Biochemist: Which surface does this 72-residue minibinder cover on its target, alpha-ribazole phosphatase from Alteromonadaceae?

The target sequence is: MNKMANTTIDLLRHGDVAGKSALYGHTDVALSDDGWQKMQSQTESLPIPDVIISSPLSRCYAFAKNTGNTKLIPVQTSNDLMECNFGRWDGVAFDDLHGNLQNEWPLLDAFWQSPSTNTPPQGEALAAMYQRVCKGFTDICQQYKGQRVLVVSHGGVIRQIVASILGIDWQGGDLYQQLSIEYASLTRIVILDVPNAKPILKFIGKPAPLESQF

The starting binder is: MEETFRRYRRAFRLLLSSEELLREAMEALQRMFDRSVEREYGGGATEEQKERVLEREGEHLLRLLQIQQMFS

The predicted pose of the binder on its target:
Amino acid sequence: MNKMANTTIDLLRHGDVAGKSALYGHTDVALSDDGWQKMQSQTESLPIPDVIISSPLSRCYAFAKNTGNTKLIPVQTSNDLMECNFGRWDGVAFDDLHGNLQNEWPLLDAFWQSPSTNTPPQGEALAAMYQRVCKGFTDICQQYKGQRVLVVSHGGVIRQIVASILGIDWQGGDLYQQLSIEYASLTRIVILDVPNAKPILKFIGKPAPLESQF
Amino acid sequence: MEETFRRYRRAFRLLLSSEELLREAMEALQRMFDRSVEREYGGGATEEQKERVLEREGEHLLRLLQIQQMFS
């Protein structure tokens, strides 16, 4: 009866963050005012979701919690939706990274070229990240079948979900270098309410309406 | 040297979403450049040596900004 509805999953990348430029993985940094406004503009025209599932990191969760409180939507967190842990590089301002970690510069370049074979020191192997991201996405699809879900997460996570759906090589640098998932962008997935339905990507990386002409 | 700074400014502009972030990136490039010139030449660098350092640091910061776009 009411289970004849498709499943819709909107993946929202958090907006720009406050503070100095750095690789923010597990380091908990807040959204900038601009980042918040872009996320708000992106979501204000969406149908109200049945649930919001967020990364626990503040740049995702603060927006998710505020939206849930304002619109009376249940909000849950999932550690599977957290960004890559950059280990020793995590949260280190680029200026400091250059000055204090200069012997690790070749490692940063290697990570750029082949992230699956060059784990940040004390960081998260890309294979481990892909495993948790795929599990997290599968769990959401199963648990919220027939519902509309807003997922608030990160650029690496969204790219890996897209790769899992399309069978794109998550190990190669091309996925991360060539697929644009901008801050506050939206990616929409629909799963039809029929047997053995595969996820359909309706669009990938749709920019927020307030994106500047920079 | 002025043209090289302009080249990196144009590249960073394509990756960054605001003038404030672009200004911060250019200031960081200047600091990285100044630090490296002092460390490697101690105030005696030729214009050619300075140009090489600027190009190297520009590429380093560009790479960090690109990694930030992939993740974070």

Structural biologist: It covers a helical patch rich in aromatic side chains, an adjoining pocket and nearby loops. Its third helix lies along the patch and ends in the pocket, with its second helix alongside. All structures and binding outcomes here are computed, with no experimental support.

Biochemist: What does the first step, R13->E in the binder's first helix, do?

Structural biologist: Predicted binding is essentially unchanged. Arginine rests against target F214, while glutamate finds no lasting partner, so that contact seems dispensable. The starting design remains the running best.

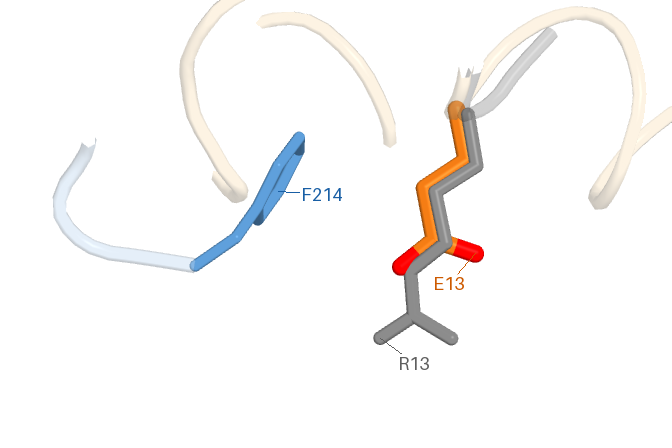
R13->E beside target F214, with the old side chain gray, the new one orange and target residues blue. In every panel, a dashed line is a polar contact in that particular model; a bond that most other predictions lack is treated as absent in the text.

Biochemist: And E19->I with S72->Y?

Structural biologist: Predicted affinity decreases, so neither is kept. Isoleucine in the second helix still meets target F214. At the binder's tip, tyrosine adds contacts with target V17 and Y183 but loses serine's hydrogen bond to the target Y24 backbone, possibly a poor trade.

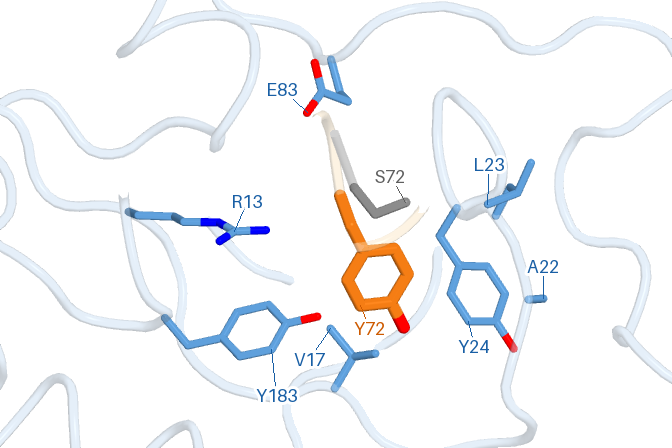
S72->Y among target R13, V17, Y24, E83 and Y183.

Biochemist: What about E19->R alone?

Structural biologist: The predicted effect is neutral, and E19 stays. Arginine also lies against target F214, and binder R13 gains a hydrogen bond to that residue's backbone. Charge at position 19 appears to matter little.

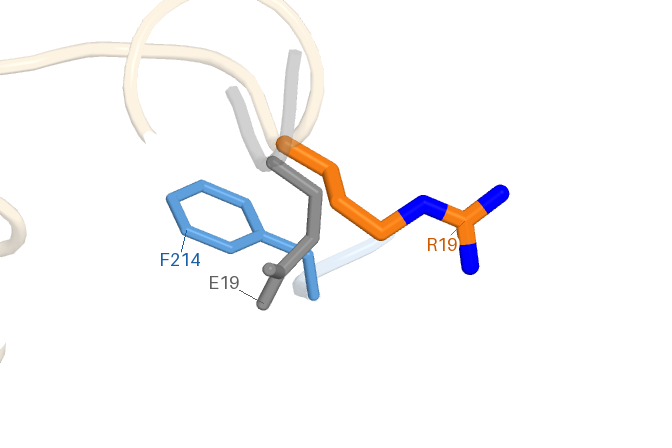
E19->R beside target F214.

Biochemist: How does L16->V fare?

Structural biologist: Predicted binding is unchanged, so leucine stays. Either side chain in this binder loop only grazes target F214.

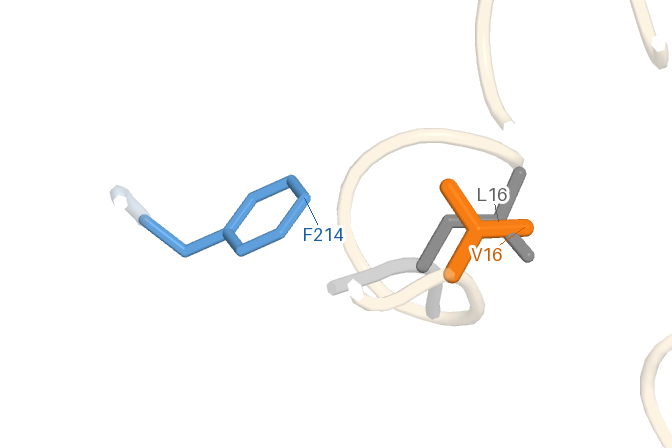
L16->V near target F214.

Biochemist: What comes of S17->Y with E19->F?

Structural biologist: A large predicted loss, and both are dropped. Loop residue S17 hydrogen-bonds to target D16 and, through its backbone, S212; tyrosine merely brushes target D34. Phenylalanine loses contact with target F214. Farther off, binder M70 loses its backbone bond to target G156, suggesting that the bulky pair shifts the whole binder.

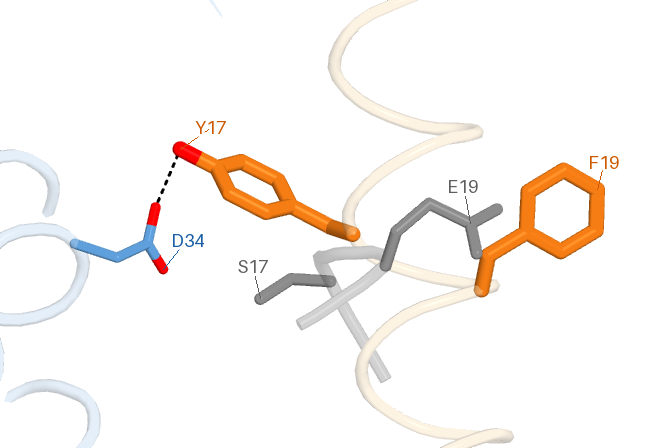
S17->Y and E19->F near target D34, with the old binder laid onto the new pose.

Biochemist: And L64->E with L65->M, in the third helix?

Structural biologist: Predicted affinity decreases sharply, so both leucines stay. L64 nestles among target F94, L97, W105 and L108, whereas glutamate reaches only F94 and L108. Methionine retains little of L65's contact with target F94. Burying a charge in this greasy patch is the likely problem, though the step doesn't separate the changes.

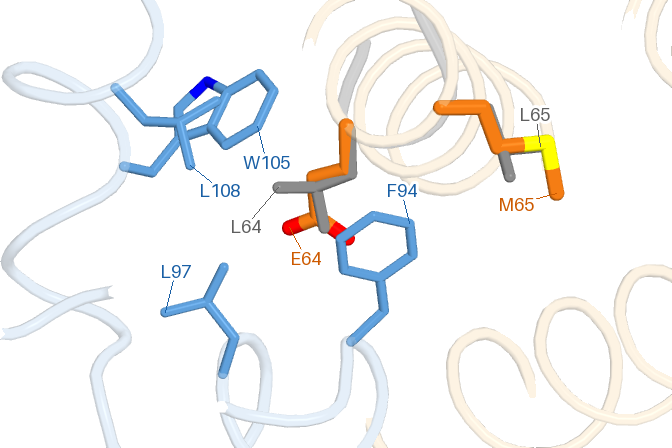
L64->E and L65->M against target F94, L97, W105 and L108.

Biochemist: What does R35->M do in the second helix?

Structural biologist: Predicted binding is about the same, and R35 stays. Arginine makes a salt bridge with target D95 and hydrogen bonds to its backbone and to target H98; methionine only skims H98. Perhaps those polar bonds barely repay the cost of displacing water.

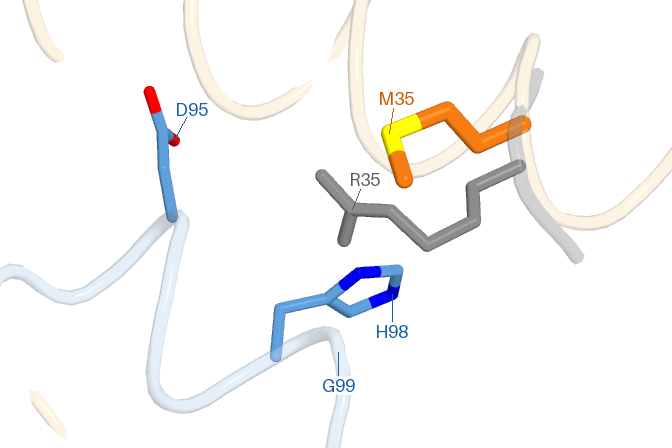
R35->M beside target D95, H98 and G99.

Biochemist: How about E19->V with S72->W?

Structural biologist: The predicted effect is negative, so the pair is discarded. Valine keeps the contact with target F214. Tryptophan reaches target V17, A22 and Y183 but, like tyrosine, forfeits the bond to the Y24 backbone. Binder Q69 and M70 also lose backbone bonds to target R13 and G156, so a large terminal ring may crowd the pocket.

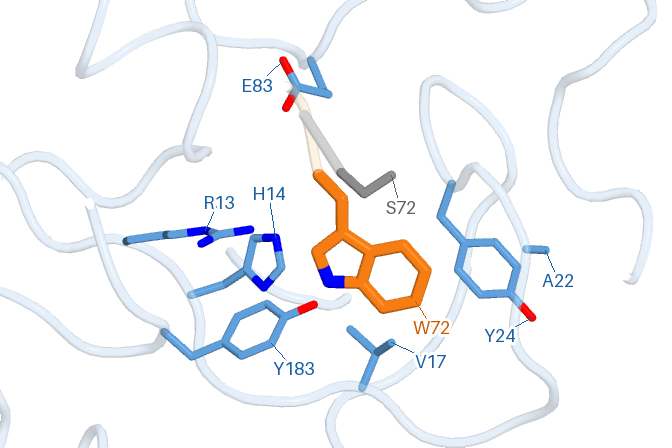
S72->W among target R13, H14, V17, A22, Y24, E83 and Y183.

Biochemist: And L21->K with H60->R?

Structural biologist: Predicted affinity increases, and both enter the running best. In the second helix, L21 has no stable partner, while lysine forms a salt bridge with target D16 and a hydrogen bond to the target V17 backbone. In the third, arginine leans on target W105 as histidine does. The new charge pair is the plausible cause, but neither change is tested alone.

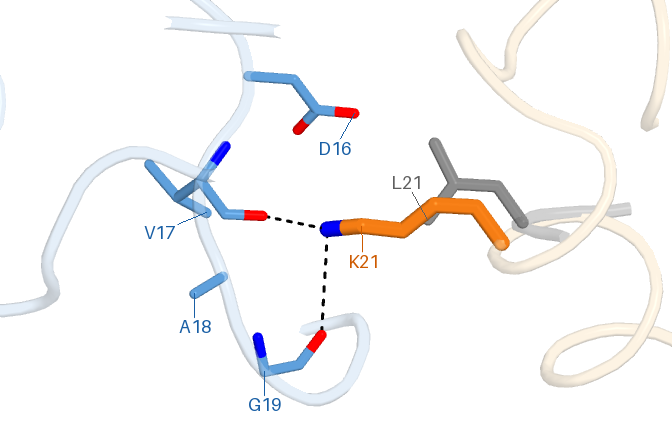
L21->K beside target D16, V17, A18 and G19.

Biochemist: What follows from M32->F?

Structural biologist: A predicted gain, which is carried forward. Methionine in the second helix touches only target H98; phenylalanine also reaches F94 and D95. A flat ring probably suits this aromatic surface well enough to outweigh losses such as binder R39's hydrogen bond to target Q102.

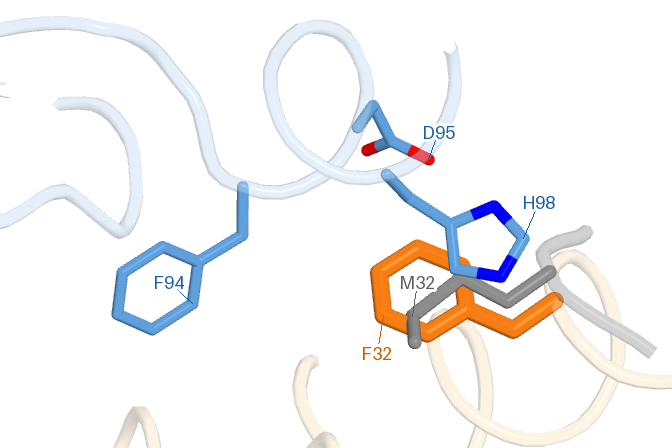
M32->F against target F94, D95 and H98.

Biochemist: And next door, R31->F?

Structural biologist: Predicted binding is unchanged, so R31 stays. Its salt bridge to target D95 gives way to simple packing, and binder R35 loses its own bridge to D95. Again, charge pairing there seems to add little.

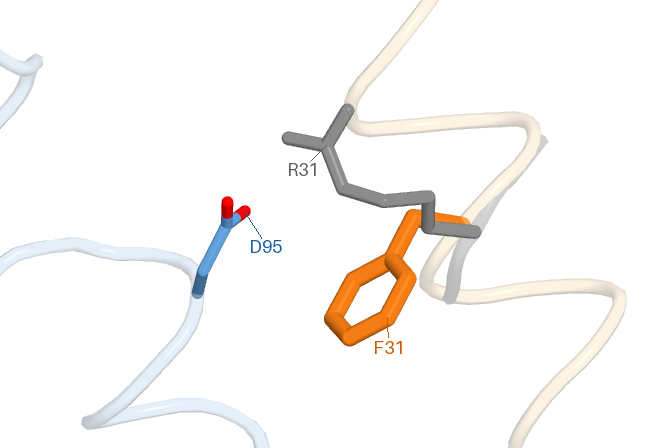
R31->F beside target D95.

Biochemist: What does A28->I do?

Structural biologist: Predicted binding is improved, and isoleucine joins the running best. Alanine makes no steady contact from the second helix, whereas the larger side chain reaches target F94, presumably filling a hydrophobic gap. Nearby contacts rearrange too: binder E24 gains a hydrogen bond to target S21, while binder Q68 leaves F94.

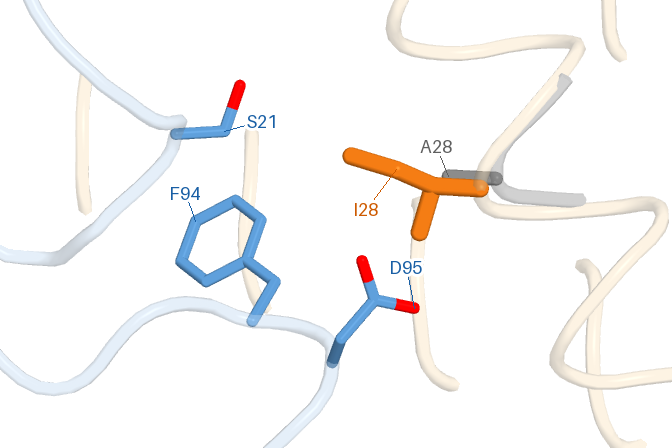
A28->I near target S21, F94 and D95.

Biochemist: How do F32->V and F71->L fare together?

Structural biologist: The predicted effect is strongly negative, and both phenylalanines stay. Valine keeps target H98 but loses F94. At the end of the third helix, leucine still meets target F86, F111 and Y176 but not E83, C84, L126 or G156. Both smaller side chains probably leave space unfilled, though their shares of the loss are unknown.

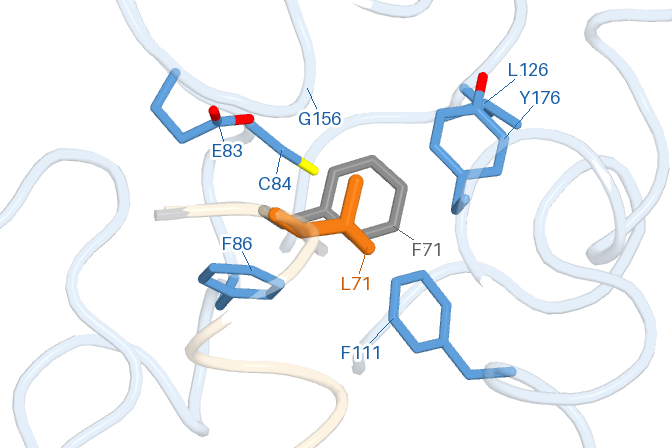
F71->L among target E83, C84, F86, F111, L126, G156 and Y176.

Biochemist: What about Q66->W with M70->Y, in the third helix?

Structural biologist: Predicted binding is reduced, so neither is adopted. Both new rings touch target Q177 and hydrogen-bond to its backbone. However, position 70 loses target W112, binder R63 loses target L108, and binder Q69 loses its backbone bond to target R159. The added bulk may disturb how the helix sits.

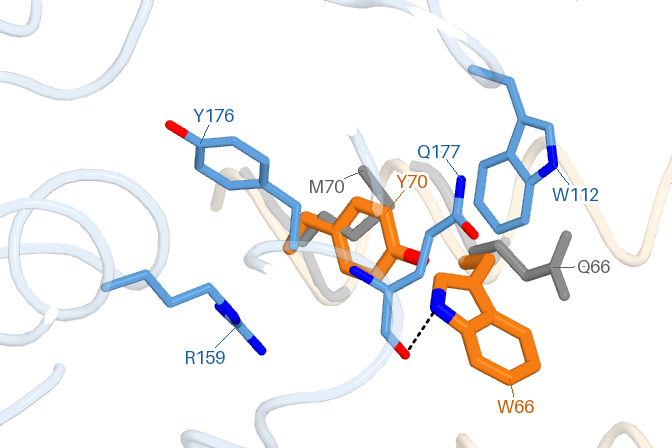
M70->Y and Q66->W beside target W112, R159, Y176 and Q177.

Biochemist: And the binder's R13->K?

Structural biologist: Predicted affinity holds level, and arginine stays. Lysine preserves both the charge and the contact with target F214.

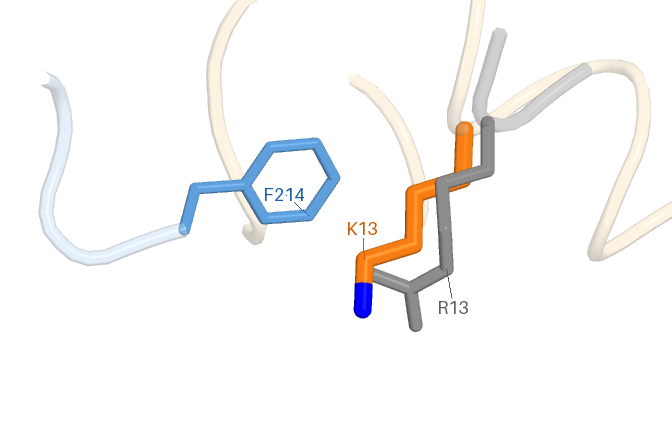
R13->K beside target F214.

Biochemist: What does E19->M give?

Structural biologist: No appreciable predicted gain or loss, so it isn't kept. Methionine sits against target F214, which glutamate now only grazes, and binder S72 trades a bond to the target G155 backbone for one to that of Y24. Closer contact with F214 apparently offers little.

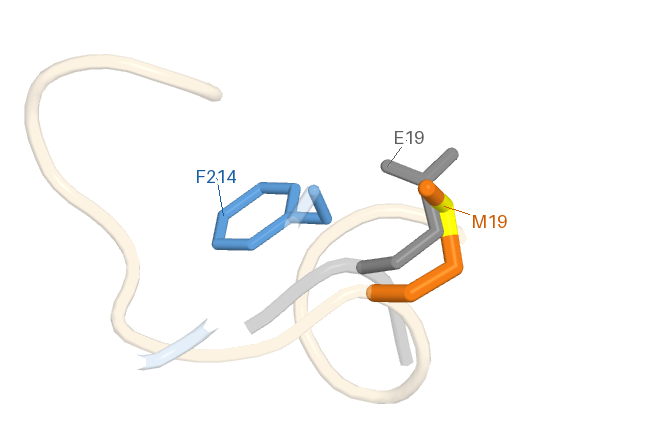
E19->M beside target F214.

Biochemist: Which design is best overall?

Structural biologist: The one carrying L21->K, A28->I, M32->F and H60->R. It shows a large predicted gain over the start, with a confidently modelled interface.

Its sequence is: MEETFRRYRRAFRLLLSSEEKLREAMEILQRFFDRSVEREYGGGATEEQKERVLEREGERLLRLLQIQQMFS

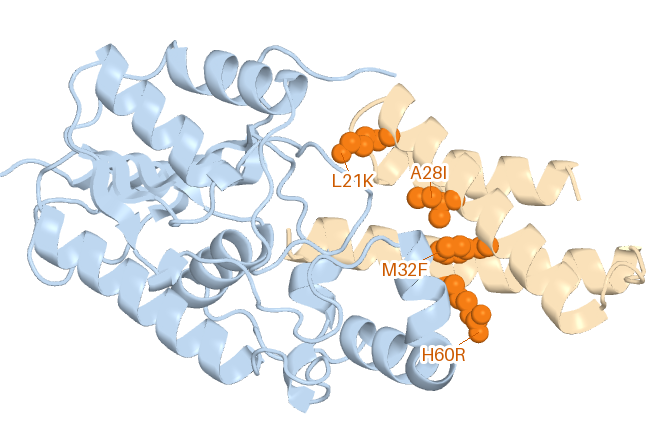
The final complex, with the target pale blue, the binder pale orange and side chains that differ from the start as orange spheres.

Biochemist: So what does this target want from a binder?

Structural biologist: The predictions favor substantial hydrophobic side chains around target F94: isoleucine at binder position 28, phenylalanine at 32 and leucine at 64. They favor a pocket occupied by binder I67, M70 and F71, with a small serine at 72 and the terminal backbone hydrogen-bonded to target R13, E83, G156 and R159. At the rim, they favor lysine at 21 facing target D16, at least alongside arginine at 60 against target W105.

The single changes near target F214 and the salt bridges to target D95 make little predicted difference. Judging from paired changes, the things to avoid are a charge at binder position 64, smaller side chains at 32 and 71, and bulky rings at 17 and 19, at 66 and 70, or at 72.